# A nanobody against a Sulfuracidifex cofactor biosynthesis domain protein

The starting design was a 122-residue nanobody (VHH), modelled with all three CDRs against a dinitrogenase iron-molybdenum cofactor biosynthesis domain-containing protein from Sulfuracidifex. The target sequence may represent only one domain of that protein.

Target: MICTTVDKDMRIQVFSKGELMILYDPEKKEVVYKEDNVALKSKARRPEATKECIKLKADTILGAHGSFCFPSFMMGRKAGKKLIYADPGTPVFEVKGKEVTISEVLYSSFTAMKERLTEHHT

Starting nanobody: QVQLVESGGGVVQAGGSLRLSCAASGSTSNILRMAWYRQAPGNVRRLVAAISLVSGSINYEDSVRGRFTISRDNAENTVSLQMNSLKPEDTAIYYCNVFQVVPGTSDHTNSWGQGTQVTVSS

Folding the sequences together gives this model.
Amino acid sequence: MICTTVDKDMRIQVFSKGELMILYDPEKKEVVYKEDNVALKSKARRPEATKECIKLKADTILGAHGSFCFPSFMMGRKAGKKLIYADPGTPVFEVKGKEVTISEVLYSSFTAMKERLTEHHT
Amino acid sequence: QVQLVESGGGVVQAGGSLRLSCAASGSTSNILRMAWYRQAPGNVRRLVAAISLVSGSINYEDSVRGRFTISRDNAENTVSLQMNSLKPEDTAIYYCNVFQVVPGTSDHTNSWGQGTQVTVSS
């Protein structure tokens, strides 16, 4: 089971923006769980989305590029989850995903900081 | 395995109310979502209402929003559906559904009740 966040068209979105949280079965190509992404109401959206995926007992957590900031990455690793990423807007039914690397964690962490800093300047 | 016992179906006049109840017993420790589905003659089974035990989110089919209320009793693993302002188009077999993790595994499964008939007459 893959846990991820998507928009209403089932396209992968970064954890801080995806409207829906889903469990996806890639073998059956089937969405088996779909609910609002409650992490959007949190101050720490990326870690909260990761925590919810762990509660759902997914074996794999998929984030759009920019989703796996350092706290989210460490949480998923400590829970023994496979962590993969793909481009935002990719249809979930077509996703292949790449294993999360240190460069993805750095990019995601910088993106998360930029989002927090720009709320004052935007 | 989880066992589901449904009750509360029957025949009611349009504008009337019914309350469905579903008690889950057996292997209930890893329930992620409890839901009601319905199936009208000649149609596919469709979601009516769901409550996530992970996030607490509640979702309704658009046609029942504001008329139906799903609720859960945590202590007894019971899910209920209060159906008000019933219409003839609500006539269907109503199924209790439990989505859970199979104990001792990472596999997810759906369990279904036997169904209870709801008939709304003009």

Every structure and binding outcome here comes from computational prediction, not from measurement. Numbering runs sequentially along each chain rather than following an antibody scheme.

In CDR1, L32 rested on the target's helical L56 and R33 on its strand residue Y33. In CDR2, S52 and N59 hydrogen-bonded to target Y33 and E35 respectively, V54 lay against target K55 and L56, and S55 met target V38. In CDR3, F99 covered target L23, V32 and Y33, while V101 leaned on target K57. Nearby, the binder's H108 sat against target M1, L23 and K57 and hydrogen-bonded to the backbone of L56.

Each mutant was made from, and compared with, the best design up to that point, called the parent. Mutations always refer to the nanobody.

## CDR2 along the target's strand

S52G was predicted to impair binding severely. The serine had hydrogen-bonded to target Y33 and touched E35, and without it the model could not place the nanobody reliably. Glycine has no side chain to make either contact and also loosens the backbone, so either effect could have been responsible.

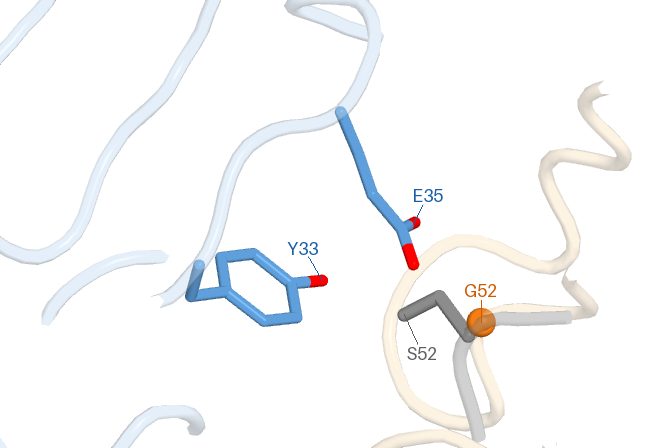
S52G beside target Y33 and E35, with the old side chain in gray, the new one in orange and target residues in blue, as in all the close-ups. Only one of the repeated predictions is pictured each time, with dashes for its possible hydrogen bonds; the discussion ignores those that don't recur across predictions.

With S55Y+S57N, predicted affinity fell sharply. Binder S55 had been in contact with target V38, whereas S57 only grazed E35, D36 and V38. No dependable complex emerged for the mutant. A tyrosine may have been too large for the space beside V38, but its effect could not be separated from the asparagine's.

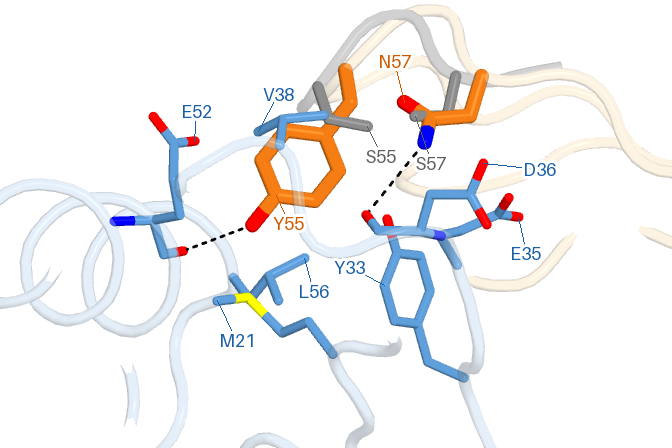
S55Y+S57N with target E35, D36, V38 and their neighbors.

## Position 108 and the target backbone

H108R+T109E was computed to be strongly unfavorable, and the binding mode became uncertain. Binder T109 had made no consistent contact, while H108 had combined contact with target M1, L23 and K57 with a backbone hydrogen bond. Arginine would replace a compact ring with a long, positive chain next to a lysine. That was a plausible mismatch, although the new glutamate could also have contributed.

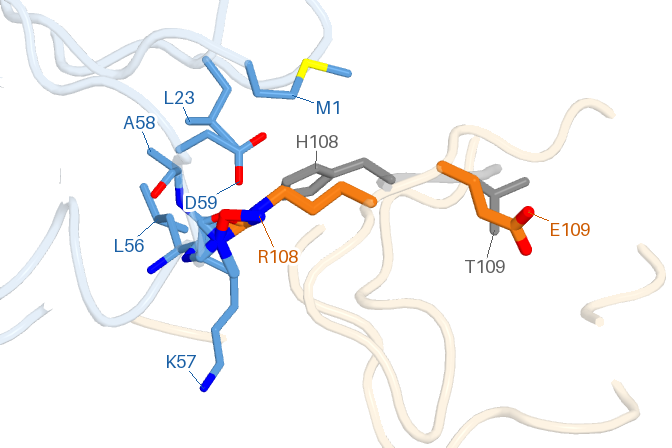
H108R+T109E near target M1, L23, L56, K57, A58 and D59.

S57V+H108Y left predicted affinity essentially unchanged. Binder V57 settled against target V38, and Y108 kept the histidine's contacts while extending the hydrogen bonding to the backbone of target K57 and A58. Elsewhere, binder S52 gained a hydrogen bond to target E35 and F99 lost touch with target V32. The added contacts brought no net benefit, and the starting design remained the parent.

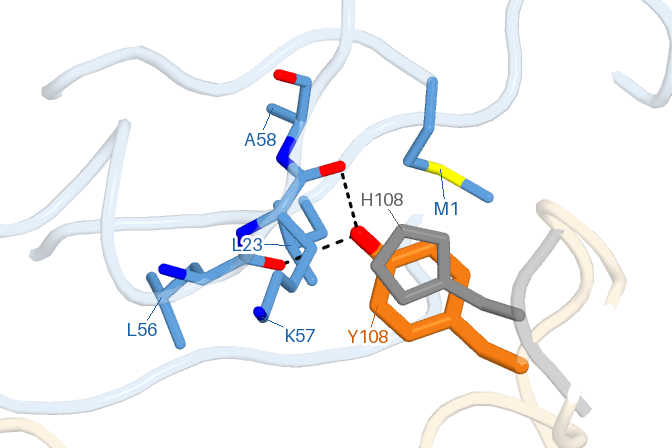
H108Y with target M1, L23 and L56 through A58.

H108F alone was expected to hurt binding, and it gave no trustworthy model of the complex. Phenylalanine keeps an aromatic ring for the target's M1 and L23, but its side chain cannot hydrogen-bond. Since histidine and tyrosine had both bonded to the target backbone, the likely lesson was that this ring needs a polar group.

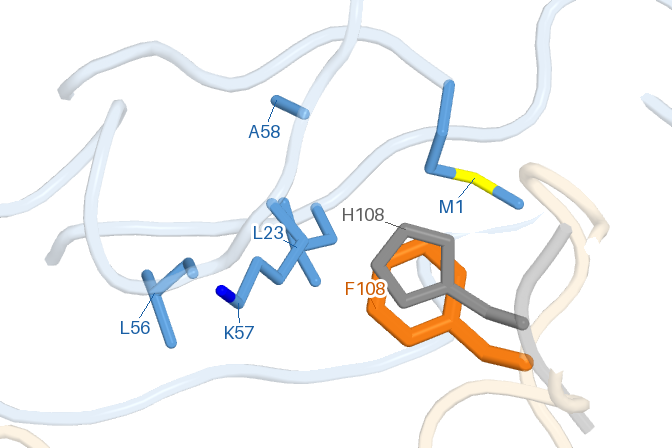
H108F facing target M1, L23, L56, K57 and A58.

For S52K+H108F, the predicted loss of affinity was large, again with no settled placement. The mutant gave up both the serine's hydrogen bond to target Y33 and the histidine's to target L56. The drop exceeded that for H108F alone, which suggested that lysine at 52 added a cost despite the acidic target E35 nearby.

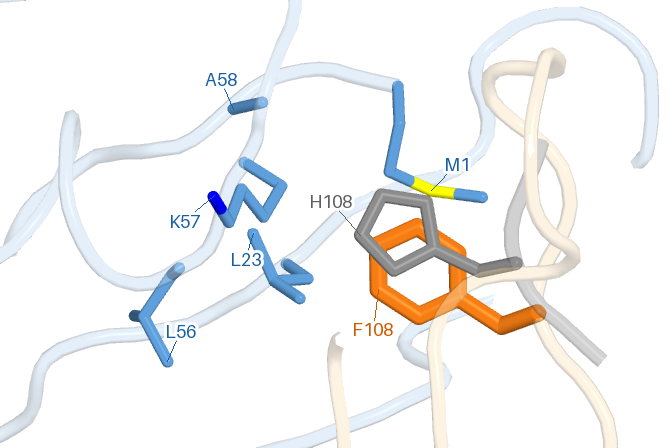
The H108F mutation of this pair, with target M1, L23, L56, K57 and A58.

## CDR2 around target E35 and V38

N59Y was predicted to impair binding. The asparagine had hydrogen-bonded to target E35, an interaction that suits a short amide facing a carboxylate. Tyrosine can also donate a hydrogen bond, but from much farther out, so it may have overshot. The mutant's position was too uncertain to check this.

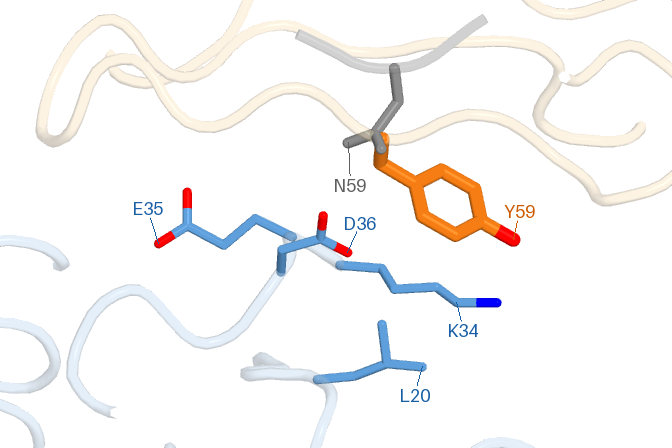
N59Y near target L20, K34, E35 and D36.

Predicted affinity also fell with S55F+N59Q, which the model could not seat with any certainty. A bulky ring replaced the serine next to target V38, and the amide that had bonded to target E35 moved out by one carbon. Either could have disturbed a close fit.

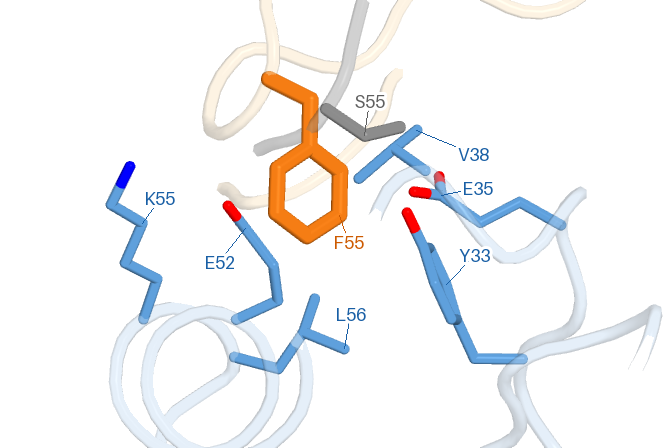
S55F among target Y33, E35, V38, E52, K55 and L56.

V54Y+S55P was computed to be unfavorable. Binder V54 had offered a small hydrophobic surface to target K55 and L56, with S55 beside target V38. Tyrosine needs more room and proline restricts the loop backbone, so the CDR2 tip may have changed shape. There was no reliable structure to show which mattered.

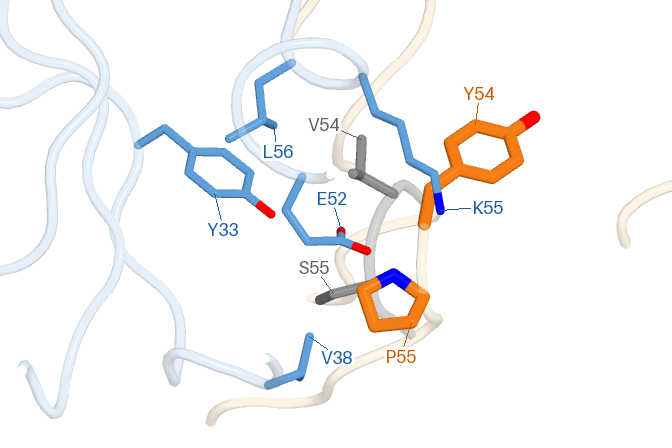
V54Y+S55P laid onto the parent's pose, with target V38, K55, L56 and nearby residues.

## CDR3 beside target L23 and D59

S106R+H108Y was predicted to improve binding. Binder Y108 lay against target M1 and L23 and hydrogen-bonded to the backbone of both L56 and K57, where histidine had bonded only to L56. R106 just brushed target D59, much as the serine had brushed K57 and D59, though it did bring a positive charge near an acidic residue. H108Y had been neutral when paired with S57V, so the gain could not be assigned to the tyrosine alone. Both mutations were carried into the new parent.

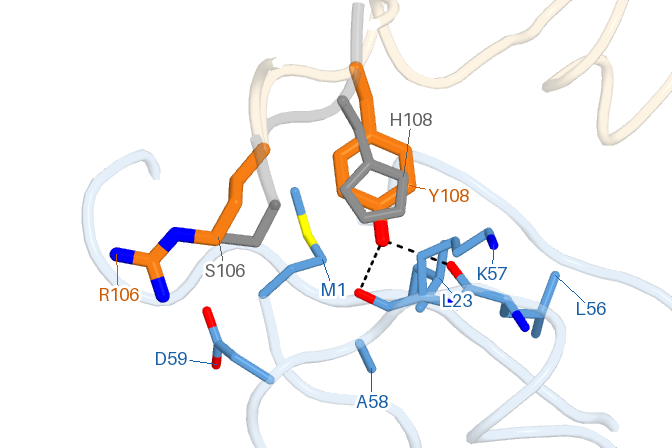
S106R+H108Y with target M1, L23 and L56 through D59.

S57Q+F99I was expected to hurt badly, and no convincing complex was found. Binder S57 had been marginal to the interface, whereas F99 had spread across target L23, V32 and Y33. Isoleucine is hydrophobic too, but lacks the broad, flat face of a ring. That made F99I the more obvious suspect, without clearing the glutamine.

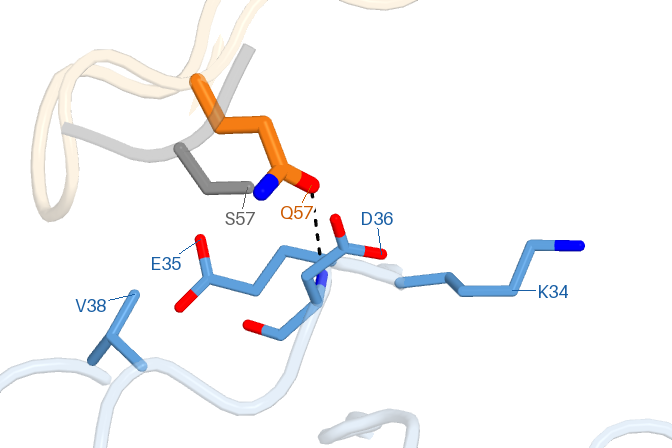
S57Q beside target K34, E35, D36 and V38.

## The strand from target V32 to E35

With S52Y, predicted affinity rose. In the parent, the serine had hydrogen-bonded to target Y33. The tyrosine instead lay along target Y33, K34 and E35 and hydrogen-bonded to the K34 backbone, while binder R33 lost its contact with target Y33. Broader coverage of the strand apparently outweighed those losses. Taken with the glycine and lysine mutants, this suggested a preference for an uncharged side chain able to both touch the strand and hydrogen-bond. S52Y joined the parent.

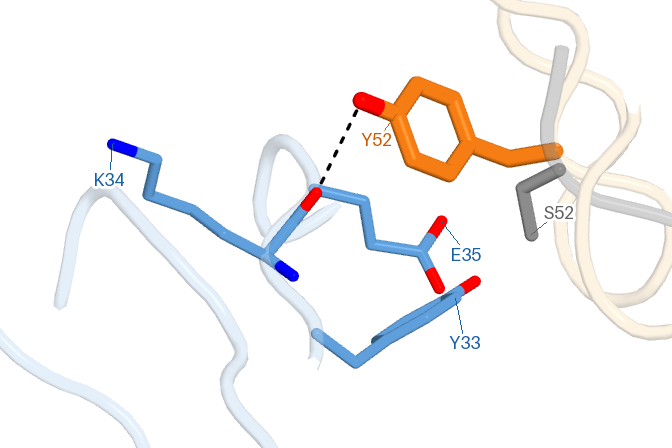
S52Y along target Y33, K34 and E35.

Y52S+S57I was computed to be unfavorable. The restored serine hydrogen-bonded to target E35, and binder R33 returned to target Y33, but the tyrosine's spread over the strand was gone. Binder I57 made real contact with target D36 and V38, where serine had been peripheral. As with V57 earlier, a hydrophobic side chain reached V38 without the mutant coming out ahead.

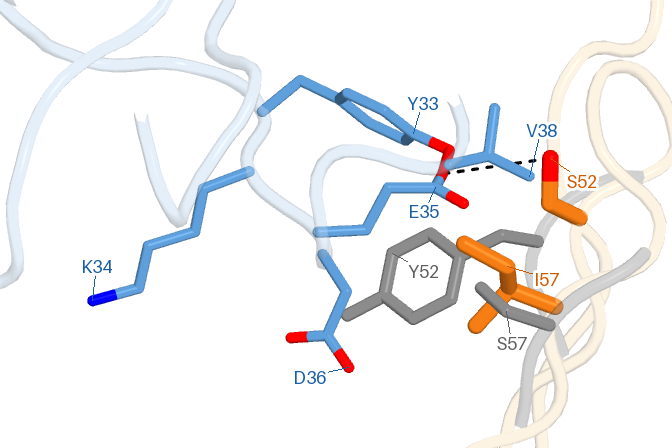
Y52S+S57I with target Y33 through D36 and V38.

The double reversion Y52S+Y108H was predicted to impair binding. Binder S52 bonded to target Y33 again and R33 regained its contact there, but S55 lost a hydrogen bond it had by then formed with target E35. H108 kept the contacts with target M1, L23 and K57, yet bonded only to the L56 backbone, whereas the parent's Y108 also reached that of K57 and A58. The result supported keeping the tyrosines as a pair, without showing what each was worth.

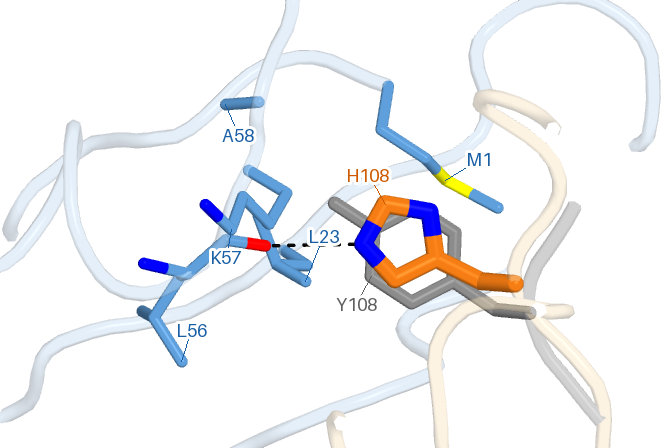
Y108H against target M1, L23, L56, K57 and A58.

V54Q+F99I brought a steep fall in predicted affinity and left the nanobody without a well-defined position. Glutamine put a polar group where valine had met target K55 and L56, and isoleucine removed the ring from the L23, V32 and Y33 patch. Both mutants containing F99I had now fared very poorly, which pointed toward the phenylalanine, although it was never changed alone.

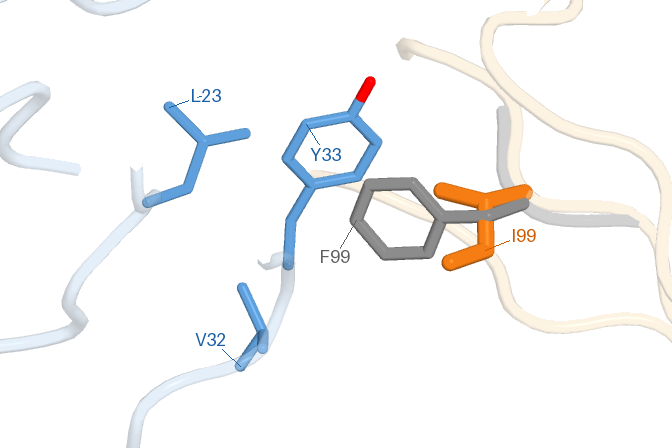
F99I laid onto the parent's pose, with target L23, V32 and Y33.

## The loops around target K57

T28I+N30Y, in CDR1, was expected to help. Binder N30 had only skimmed target K57, whereas Y30 lay against it and hydrogen-bonded to the backbone of target K55. An aromatic ring is a good partner for the long aliphatic stem of a lysine. Position 28 made no consistent contact before or after, so Y30 was the likelier contributor, though it was not isolated.

Elsewhere in that mutant, binder P103 came against target K57 and R106 formed a salt bridge with target D25, while Y52 lost its bond to the K34 backbone. Both CDR1 mutations were kept in the parent.

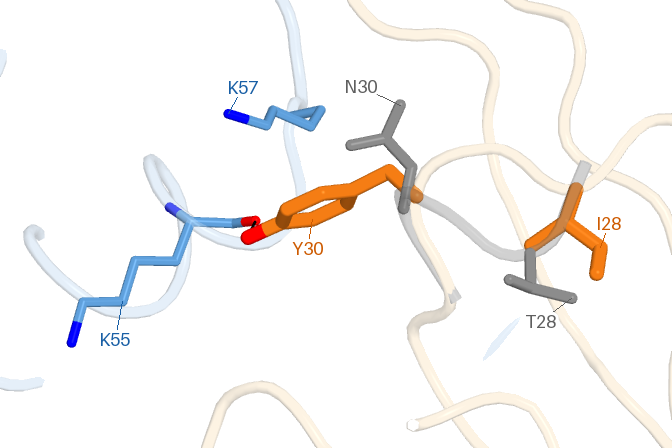
T28I+N30Y with target K55 and K57.

S55V+R106P was predicted to impair binding greatly. Binder V55 still touched target V38 and also lay against E35, but could not make the serine's hydrogen bond to that glutamate. P106 gave up the arginine's salt bridges to target D25 and D59, hardly reaching the latter, and binder P103 slipped off target K57. Acidic residues thus lost partners on both sides of the site, and proline may also have reshaped CDR3.

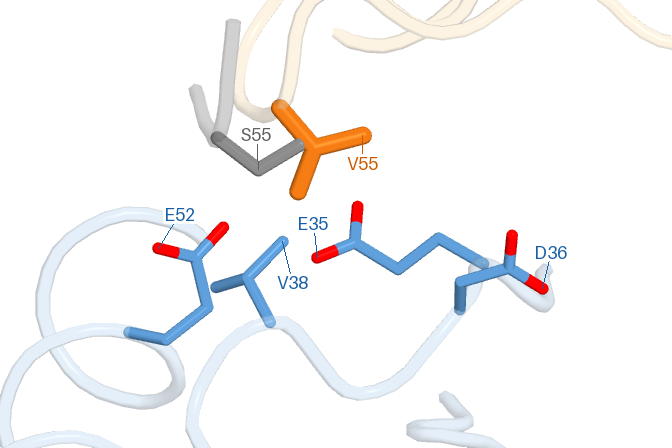
S55V among target E35, D36, V38 and E52.

V101E was computed to be highly unfavorable, with no credible binding mode. The valine had leaned on target K57, so a glutamate might have seemed a natural salt-bridge partner. More probably, this position needed nonpolar contact with the lysine's stem, and a carboxylate was costly to bury there.

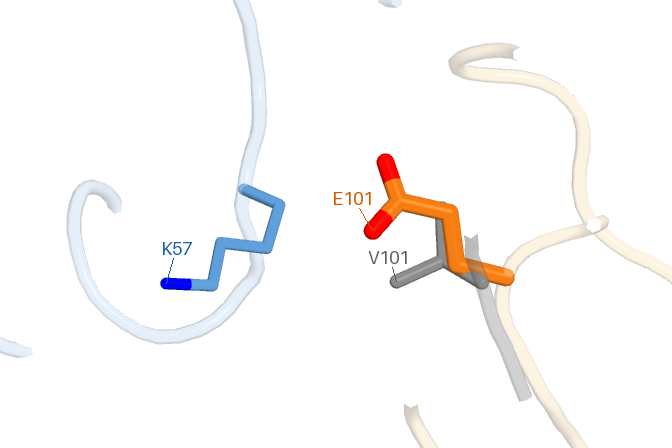
V101E laid onto the parent's pose, next to target K57.

## What this target wants from a binder

The best design carried T28I+N30Y+S52Y+S106R+H108Y. Its predicted binding was far better than that of the start, and its interface was modelled with confidence.

Best design: QVQLVESGGGVVQAGGSLRLSCAASGSISYILRMAWYRQAPGNVRRLVAAIYLVSGSINYEDSVRGRFTISRDNAENTVSLQMNSLKPEDTAIYYCNVFQVVPGTRDYTNSWGQGTQVTVSS

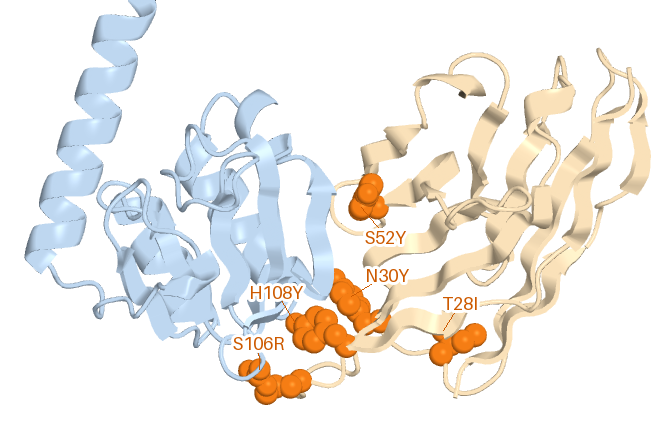
The whole final complex, with the target in pale blue, the binder in pale orange and the side chains that differ from the start as orange spheres.

The predictions favored tyrosine where a ring could cover target surface with polar groups within reach. Binder Y52 covered target Y33 and E35, and Y30 lay against target K57 while bonding to the K55 backbone. Y108 rested on target M1 and L23 and bonded to the backbone from L56 to A58. Of these, only Y52 was introduced alone.

They also favored keeping the nanobody's nonpolar contacts: F99 on target V32 and Y33, V54 on target K55 and L56, and V101 on target K57. Binder L32 on target L56 and P103 on target K57 belonged to this set but were never varied. The target's acidic residues were best served by a small hydroxyl at binder 55 for E35 and an arginine at 106 for D25 and D59, along with the original N59.

The clearest things to avoid, from single mutations, were glycine at binder 52, tyrosine at 59, phenylalanine at 108 and glutamate at 101. Paired mutations argued less directly against replacing V54, S55, F99 or R106, and against lysine at 52 or arginine at 108. Added hydrophobic contact at binder 57 showed no predicted benefit in the combinations tried.